An arginine near the amino terminus of this bacterial KikA-like protein marked the binding site, a positive charge at one end of a largely hydrophobic helical face. An 85-residue minibinder was modelled against that face. All structures and changes in binding described here were predicted, and none was measured.

Target sequence: MDKRERMSKLRTVAKILLMYCIFSSASAFAEGNTKGDPCLAFTCMAGKLQGNEATSGPDCVMGRQSFFEIRIYTPYYNPGATAAARKVFLSTCPMTTISENKNTLELIIQRYGRSFQE

Starting binder: PSPEELGERLADVLVAFLKGDISEEELIEYIREFHRETPIRELLPIVKRYSERRAKEVEDDDEREAYALVATLMKEIIELLARMA

Here is the predicted structure of the unmutated complex.
Amino acid sequence: MDKRERMSKLRTVAKILLMYCIFSSASAFAEGNTKGDPCLAFTCMAGKLQGNEATSGPDCVMGRQSFFEIRIYTPYYNPGATAAARKVFLSTCPMTTISENKNTLELIIQRYGRSFQE
Amino acid sequence: PSPEELGERLADVLVAFLKGDISEEELIEYIREFHRETPIRELLPIVKRYSERRAKEVEDDDEREAYALVATLMKEIIELLARMA
């Protein structure tokens, strides 16, 4: 392969990768364009925390997915901001205002809030 | 697939593009698919490490050069992004 052609291809790779790295979507909450049920997510993540990883109900695949799909980038993946966004999401469920569930919410965020994926 | 697996696949796709085995359109589609699963930025260190390893293992001169170029490019992009942060 001609060296000029290879260098041209390398510049193409650089431009594409920089585009994805610099212009990452600010709509991390909208990735997949689906807003999940925060009460289902809380219930399912509480089950996961307690070691019931298979399910805590029949819809828990979707519940856990709603939680882990929330990701924030500024401009790198930001685990702290992600944890905060996930906490806000779960907190919109009224059941998390109950004292015992507030503790469970904090533990869920402590253990899983920063993780990129399940 | 794990971020480690995705990074290794991305490295191989980049090398295939540099060797002329896939088109620019195919490259873009692969990168879009990887990005949907894991942010490309998170794959860069993995691509770098894997490409560095492959450059030491591969006997074919053309393929070895391609992996070395990918590793160098990853280093440069990682450093550029760090300066922008």

That arginine, target Arg6, formed salt bridges with binder Asp62 and Glu65 and a hydrogen bond with the backbone of binder Leu18. Further along, binder Phe17 and Leu73 flanked target Val13, while the binder's second and third helices covered target Tyr20 and Cys21. This design served as the first lead.

The first mutant, L18I with L27I, was expected to reduce affinity. Binder Leu18 had rested on target Lys9 and Leu10, while Leu27 only grazed the target. The mutant could not be placed reliably. Branching close to the backbone may suit these helical positions poorly, though neither replacement was tested alone.

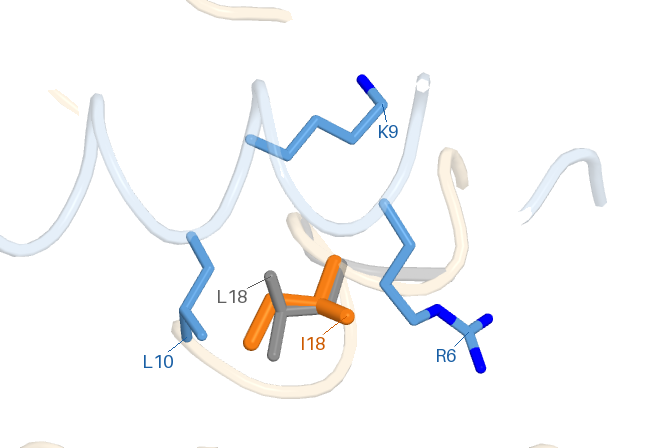
L18I beside target Arg6, Lys9 and Leu10, with the old side chain gray, the new one orange and target residues blue. Dashes in these pictures mark polar contacts in a single prediction; the discussion ignores those that don't recur across predictions.

Pairing I77V with L80M lowered the predicted affinity. Binder Met80 still lay against target Leu18, but the shorter Val77 lost target Leu17 and scarcely reached its neighbour. The binder also shifted and gave up its backbone hydrogen bond to target Arg6, so either loss could have contributed.

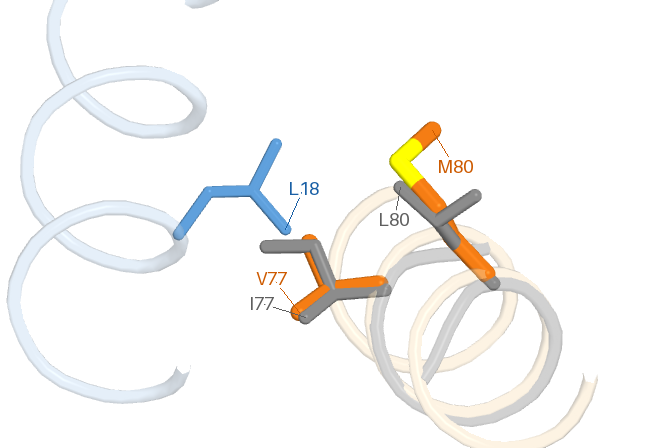
I77V and L80M beside target Leu18.

E52R was expected to leave affinity about the same. The pose moved, but neither side chain at this third-helix position held a stable target contact, which probably explains why the charge reversal was tolerated.

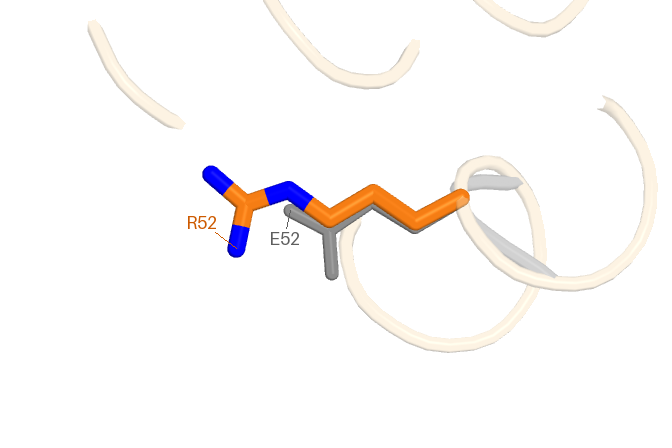
E52R, with no target residue close enough to draw.

With F17G and H35V, a large reduction in affinity was expected. Binder Phe17 had covered target Lys9, Thr12 and Val13, and binder His35 had leaned on target Tyr20. No dependable pose emerged. Removing both rings plausibly cost packing surface, and glycine may also have loosened the first helix.

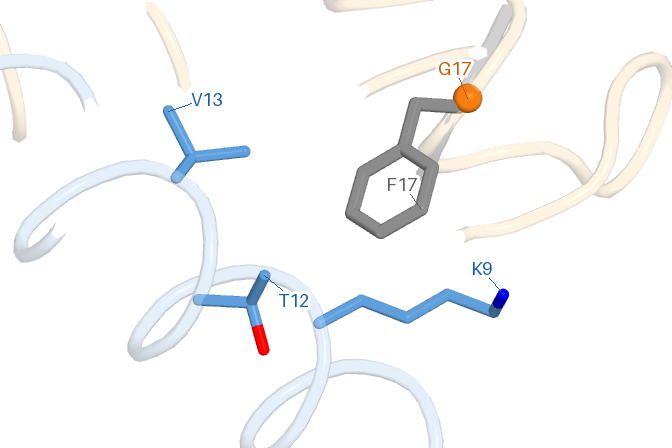
F17G beside target Lys9, Thr12 and Val13.

F17E with E65W was expected to reduce affinity sharply, and the binder's placement was uncertain. One replacement put a charge where a ring had covered target Val13, and the other removed a carboxylate paired with target Arg6. Either could account for the loss.

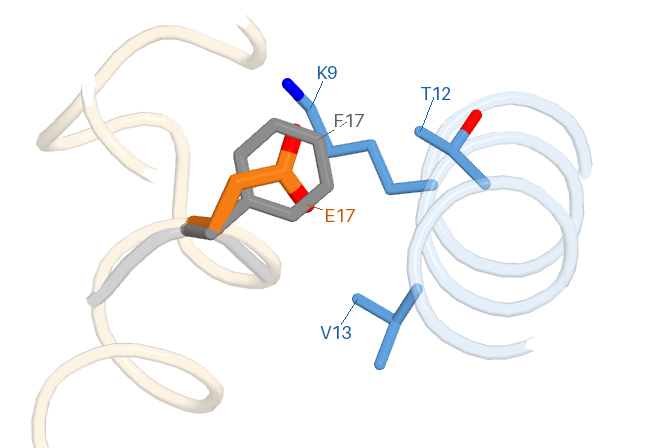
F17E beside target Lys9, Thr12 and Val13.

I31R and T38F together made little difference to predicted affinity. Like isoleucine, binder Arg31 lay along target Ile16 and Tyr20, presumably using its aliphatic stem, and Phe38 in the binder's loop reached target Tyr77 and Pro79. Binder His35 and Arg36 engaged the target's tail at Phe116 and Gln117, but reduced packing on target Cys21 may have offset these gains.

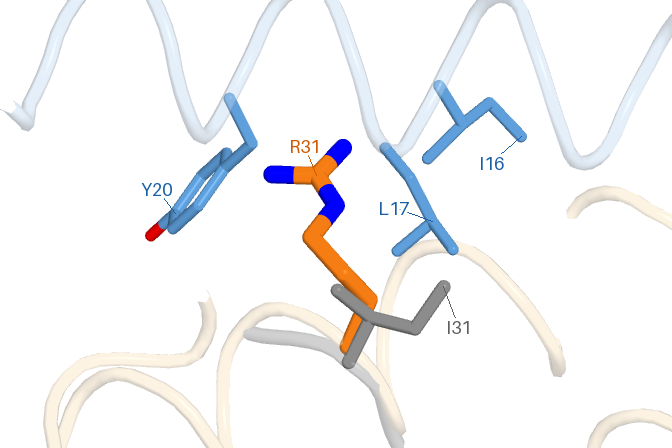
I31R beside target Ile16, Leu17 and Tyr20.

The single replacement L73F was expected to reduce affinity. This fourth-helix leucine had nestled among target Leu10, Val13 and Ala14. The mutant gave no reliable pose, suggesting that a rigid ring was too bulky for the spot.

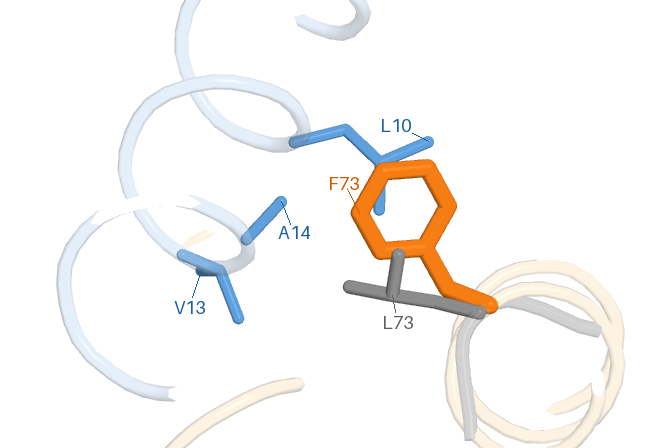
L73F beside target Leu10, Val13 and Ala14.

K48H was expected to enhance affinity greatly, and this mutant became the current lead. Neither lysine nor histidine at this third-helix position touched the target consistently. Elsewhere, binder His35 met target Phe116, and binder Arg36 formed main-chain hydrogen bonds with target Phe116 and Gln117. Those contacts had also appeared with I31R and T38F without benefit, so they did not readily explain the gain.

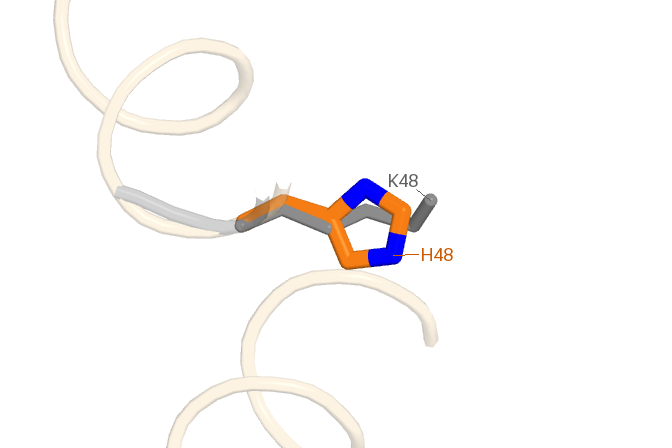
K48H, with no target residue near enough to show.

Adding R41A and R49Q cut the predicted affinity steeply. Binder Ala41 kept the arginine's contact with target Cys21, and binder position 49 had no lasting partner before or after. The contacts with target Phe116 and Gln117 disappeared, although that need not have been the cause.

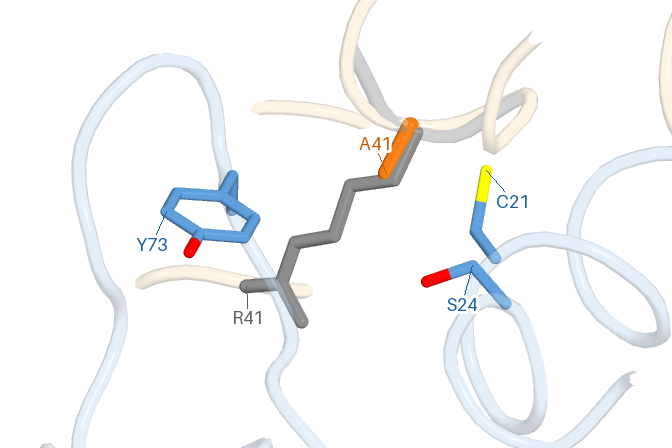
R41A with target Cys21, Ser24 and Tyr73.

Combining R41A with K75V was expected to enhance affinity substantially, and both replacements joined the current lead. Binder Ala41 stayed on target Cys21, while Val75 brushed target Ile72, Thr74 and Ala81, where lysine had made no stable contact. The binder resettled, bringing its Leu27 onto target Ile16, its Ile40 onto target Cys21 and its Pro45 onto target Ile70. Shedding both long, charged side chains may have allowed a closer approach. R41A and the loss of the tail contacts were shared with the previous mutant, so neither alone explained the opposite outcomes.

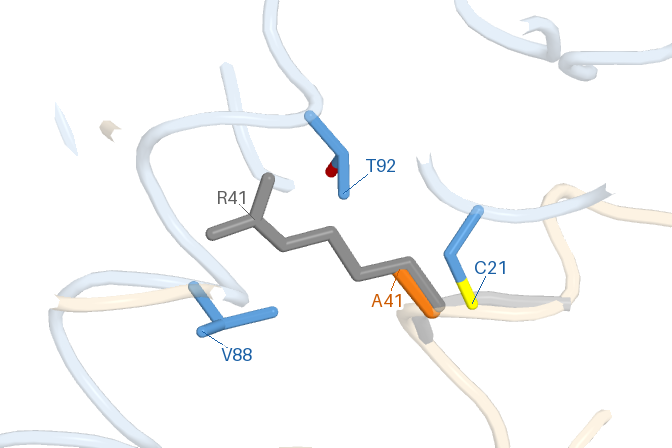
R41A with target Cys21, Val88 and Thr92.

Expected affinity held steady with L14F. The first-helix ring kept leucine's contact with target Val13 and extended to target Leu17, but binder His48 lost the packing it had by then acquired on target Ile72. There seemed to be room for a larger residue, without a net reward.

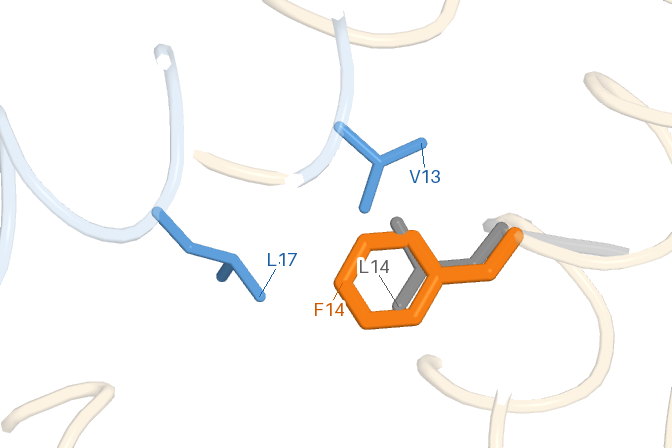
L14F beside target Val13 and Leu17.

H35R brought no appreciable change in predicted affinity. The arginine retained target Tyr20 but not Ser24, and binder Arg32 gained a hydrogen bond to that tyrosine. Binder Leu27 and Ile31 meanwhile came off target Ile16, perhaps an even trade.

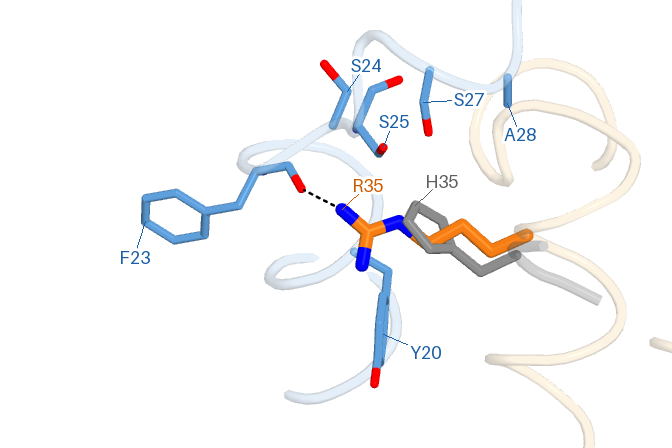
H35R with target Tyr20, Phe23, Ser24 and their neighbours.

The mutant carrying T38Y and E42A was expected to enhance affinity and became the current lead. Where threonine had found no regular partner, binder Tyr38 lay against target Gly36 and hydrogen-bonded to its backbone, which glycine leaves accessible. Binder Ala42 exchanged glutamate's contacts with target Pro38 and Thr92, including a hydrogen bond, for nonpolar packing on target Phe89. Either replacement, or both, may have helped.

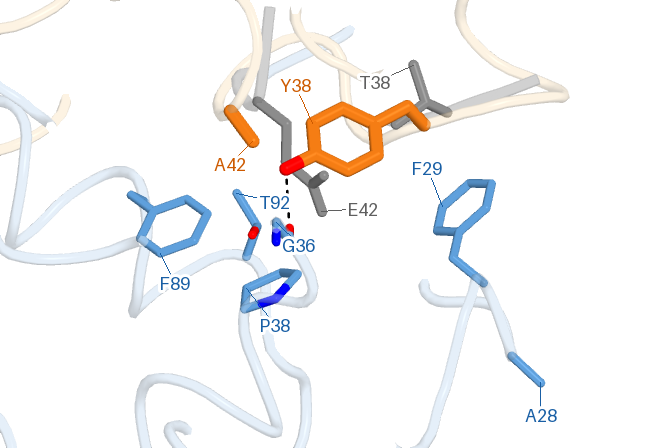
T38Y and E42A with target Gly36, Pro38, Phe89 and Thr92.

For E24Y with A82L, the prediction was a severe loss of affinity. Binder Tyr24 kept target Thr12 and added Ile16. Binder Leu82 remained on target Ala84, but packed against target Lys87 in place of alanine's backbone hydrogen bond. Crowding there, or the loss of an acid facing a basic target helix, may have outweighed the extra packing.

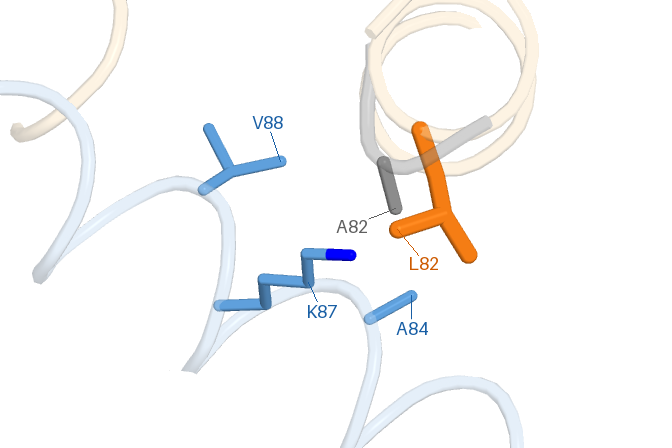
A82L beside target Ala84, Lys87 and Val88.

I40F was predicted to be roughly neutral for affinity. The ring preserved contacts with target Tyr20 and Cys21 and added target Leu17, while binder Leu27 slipped off target Ile16. More bulk here apparently just redistributed the packing.

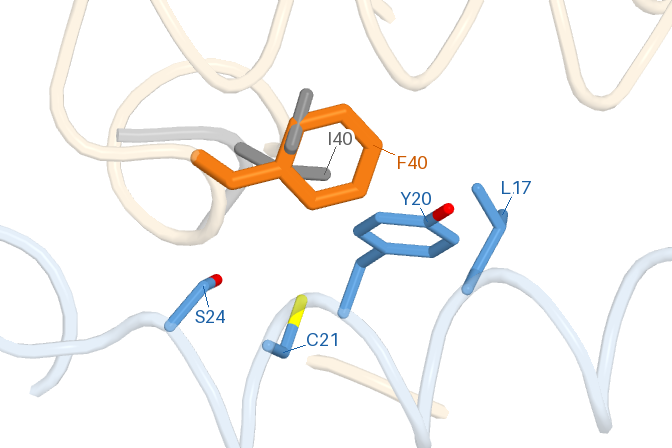
I40F among target Leu17, Tyr20, Cys21 and Ser24.

After F17W and E52Q, expected affinity was essentially unchanged. Binder Trp17 hydrogen-bonded to the backbone of target Lys9, and binder Gln52 to that of target Tyr73, which glutamate had only skimmed. Binder positions 17 and 73 both lost target Val13, so the polar gains may have been paid for in hydrophobic contact.

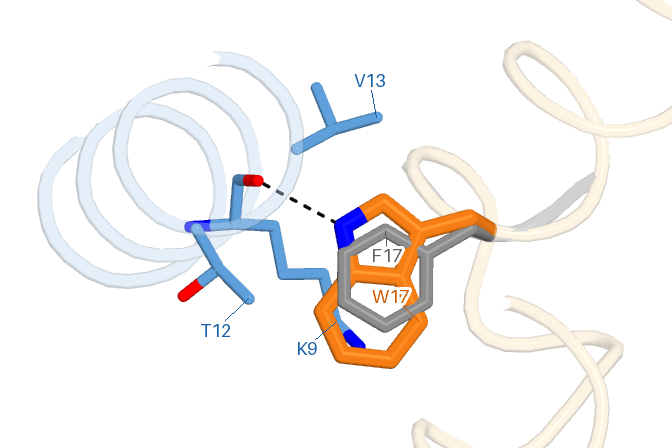
F17W beside target Lys9, Thr12 and Val13.

L14V with A41G left predicted affinity near that of the current lead. Binder Val14 still reached target Val13, whereas Gly41 made only glancing contact with target Cys21. New packing of binder Ile31 on target Ile16 and binder Ile77 on target Ala14 may have compensated.

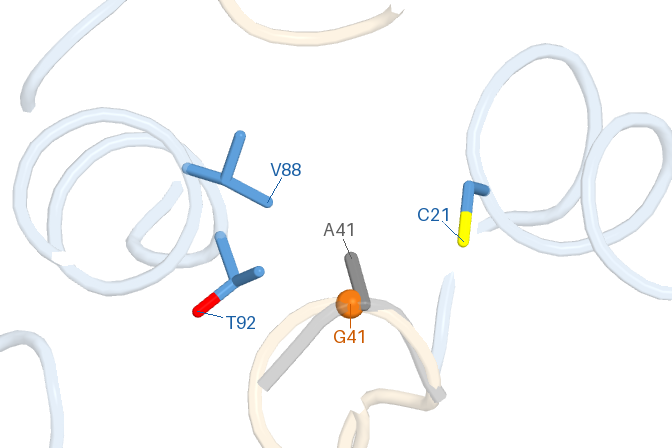
A41G with target Cys21, Val88 and Thr92.

Together, L27K and E37P were expected to reduce affinity. Binder Lys27 only skirted target Ile16, where leucine had packed, and Pro37 lost glutamate's faint contact with target Phe29. Packing on target Thr12 also diminished. A charge beside a nonpolar patch and a proline in the second helix were both plausible liabilities.

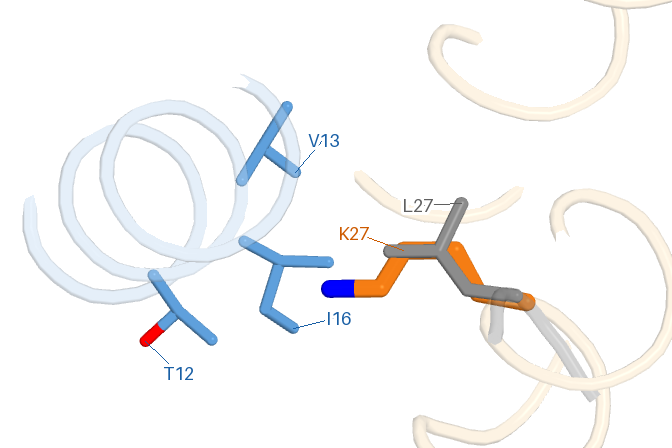
L27K beside target Thr12, Val13 and Ile16.

R36L with E52F was expected neither to enhance nor to reduce affinity noticeably. Binder Leu36 lightly touched target Ala28, where arginine had lacked a stable partner, and binder Phe52 settled on target Tyr73 and Pro75. The contacts did not reveal why this added packing brought no benefit.

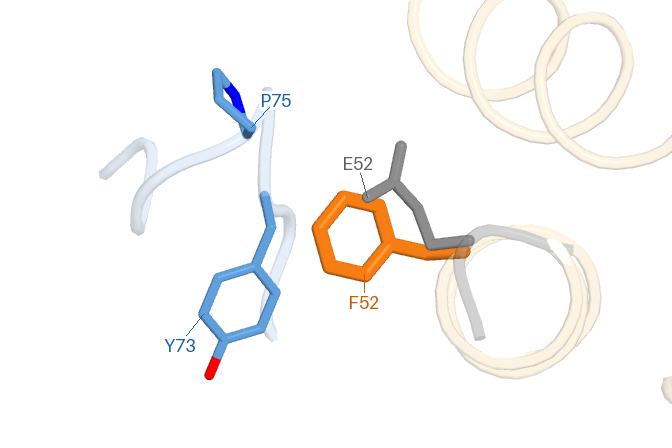
E52F beside target Tyr73 and Pro75.

The best design overall carried T38Y, R41A, E42A, K48H and K75V. Its interface was modelled with confidence, and its predicted affinity was far above that of the starting binder.

Final binder: PSPEELGERLADVLVAFLKGDISEEELIEYIREFHREYPIAALLPIVHRYSERRAKEVEDDDEREAYALVATLMVEIIELLARMA

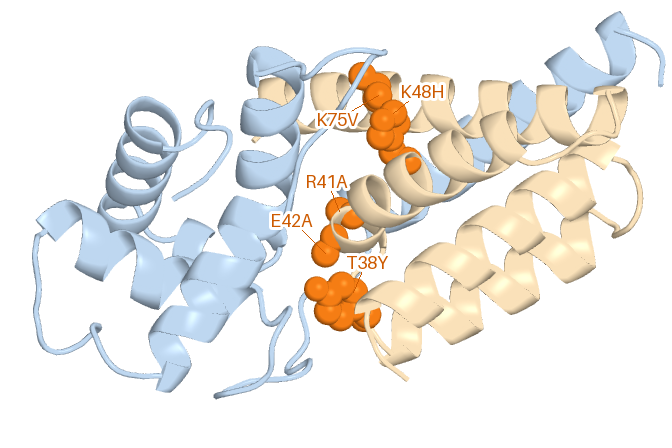
The whole final complex, with the target pale blue, the binder pale orange and side chains that differ from the start as orange spheres.

The predictions favored a binder that met target Arg6 with acids, Asp62 and Glu65, and covered the helical face from target Leu10 to Ile22 with mostly hydrophobic side chains. On the binder, that meant an aromatic residue at 17, leucine at 73, and retention of Leu18, Leu27, Ile77 and Leu80, although of these only position 73 was tested alone. Binder positions 14 and 40 accepted other nonpolar residues, and 31, 35 and 52 tolerated quite different chemistry without gain.

They also favored reaching beyond that helix, with binder Tyr38 on target Gly36, binder His48 against target Ile72 and Tyr73, and compact residues at binder positions 41, 42, 75 and 82. Alanine at 41 was no guarantee by itself. The changes to avoid, mostly inferred from paired replacements, were glycine or an acid at binder position 17, a ring at 73, a shorter side chain at 77, loss of the acid at 65, added bulk at 24 and 82, and lysine at 27 together with proline at 37.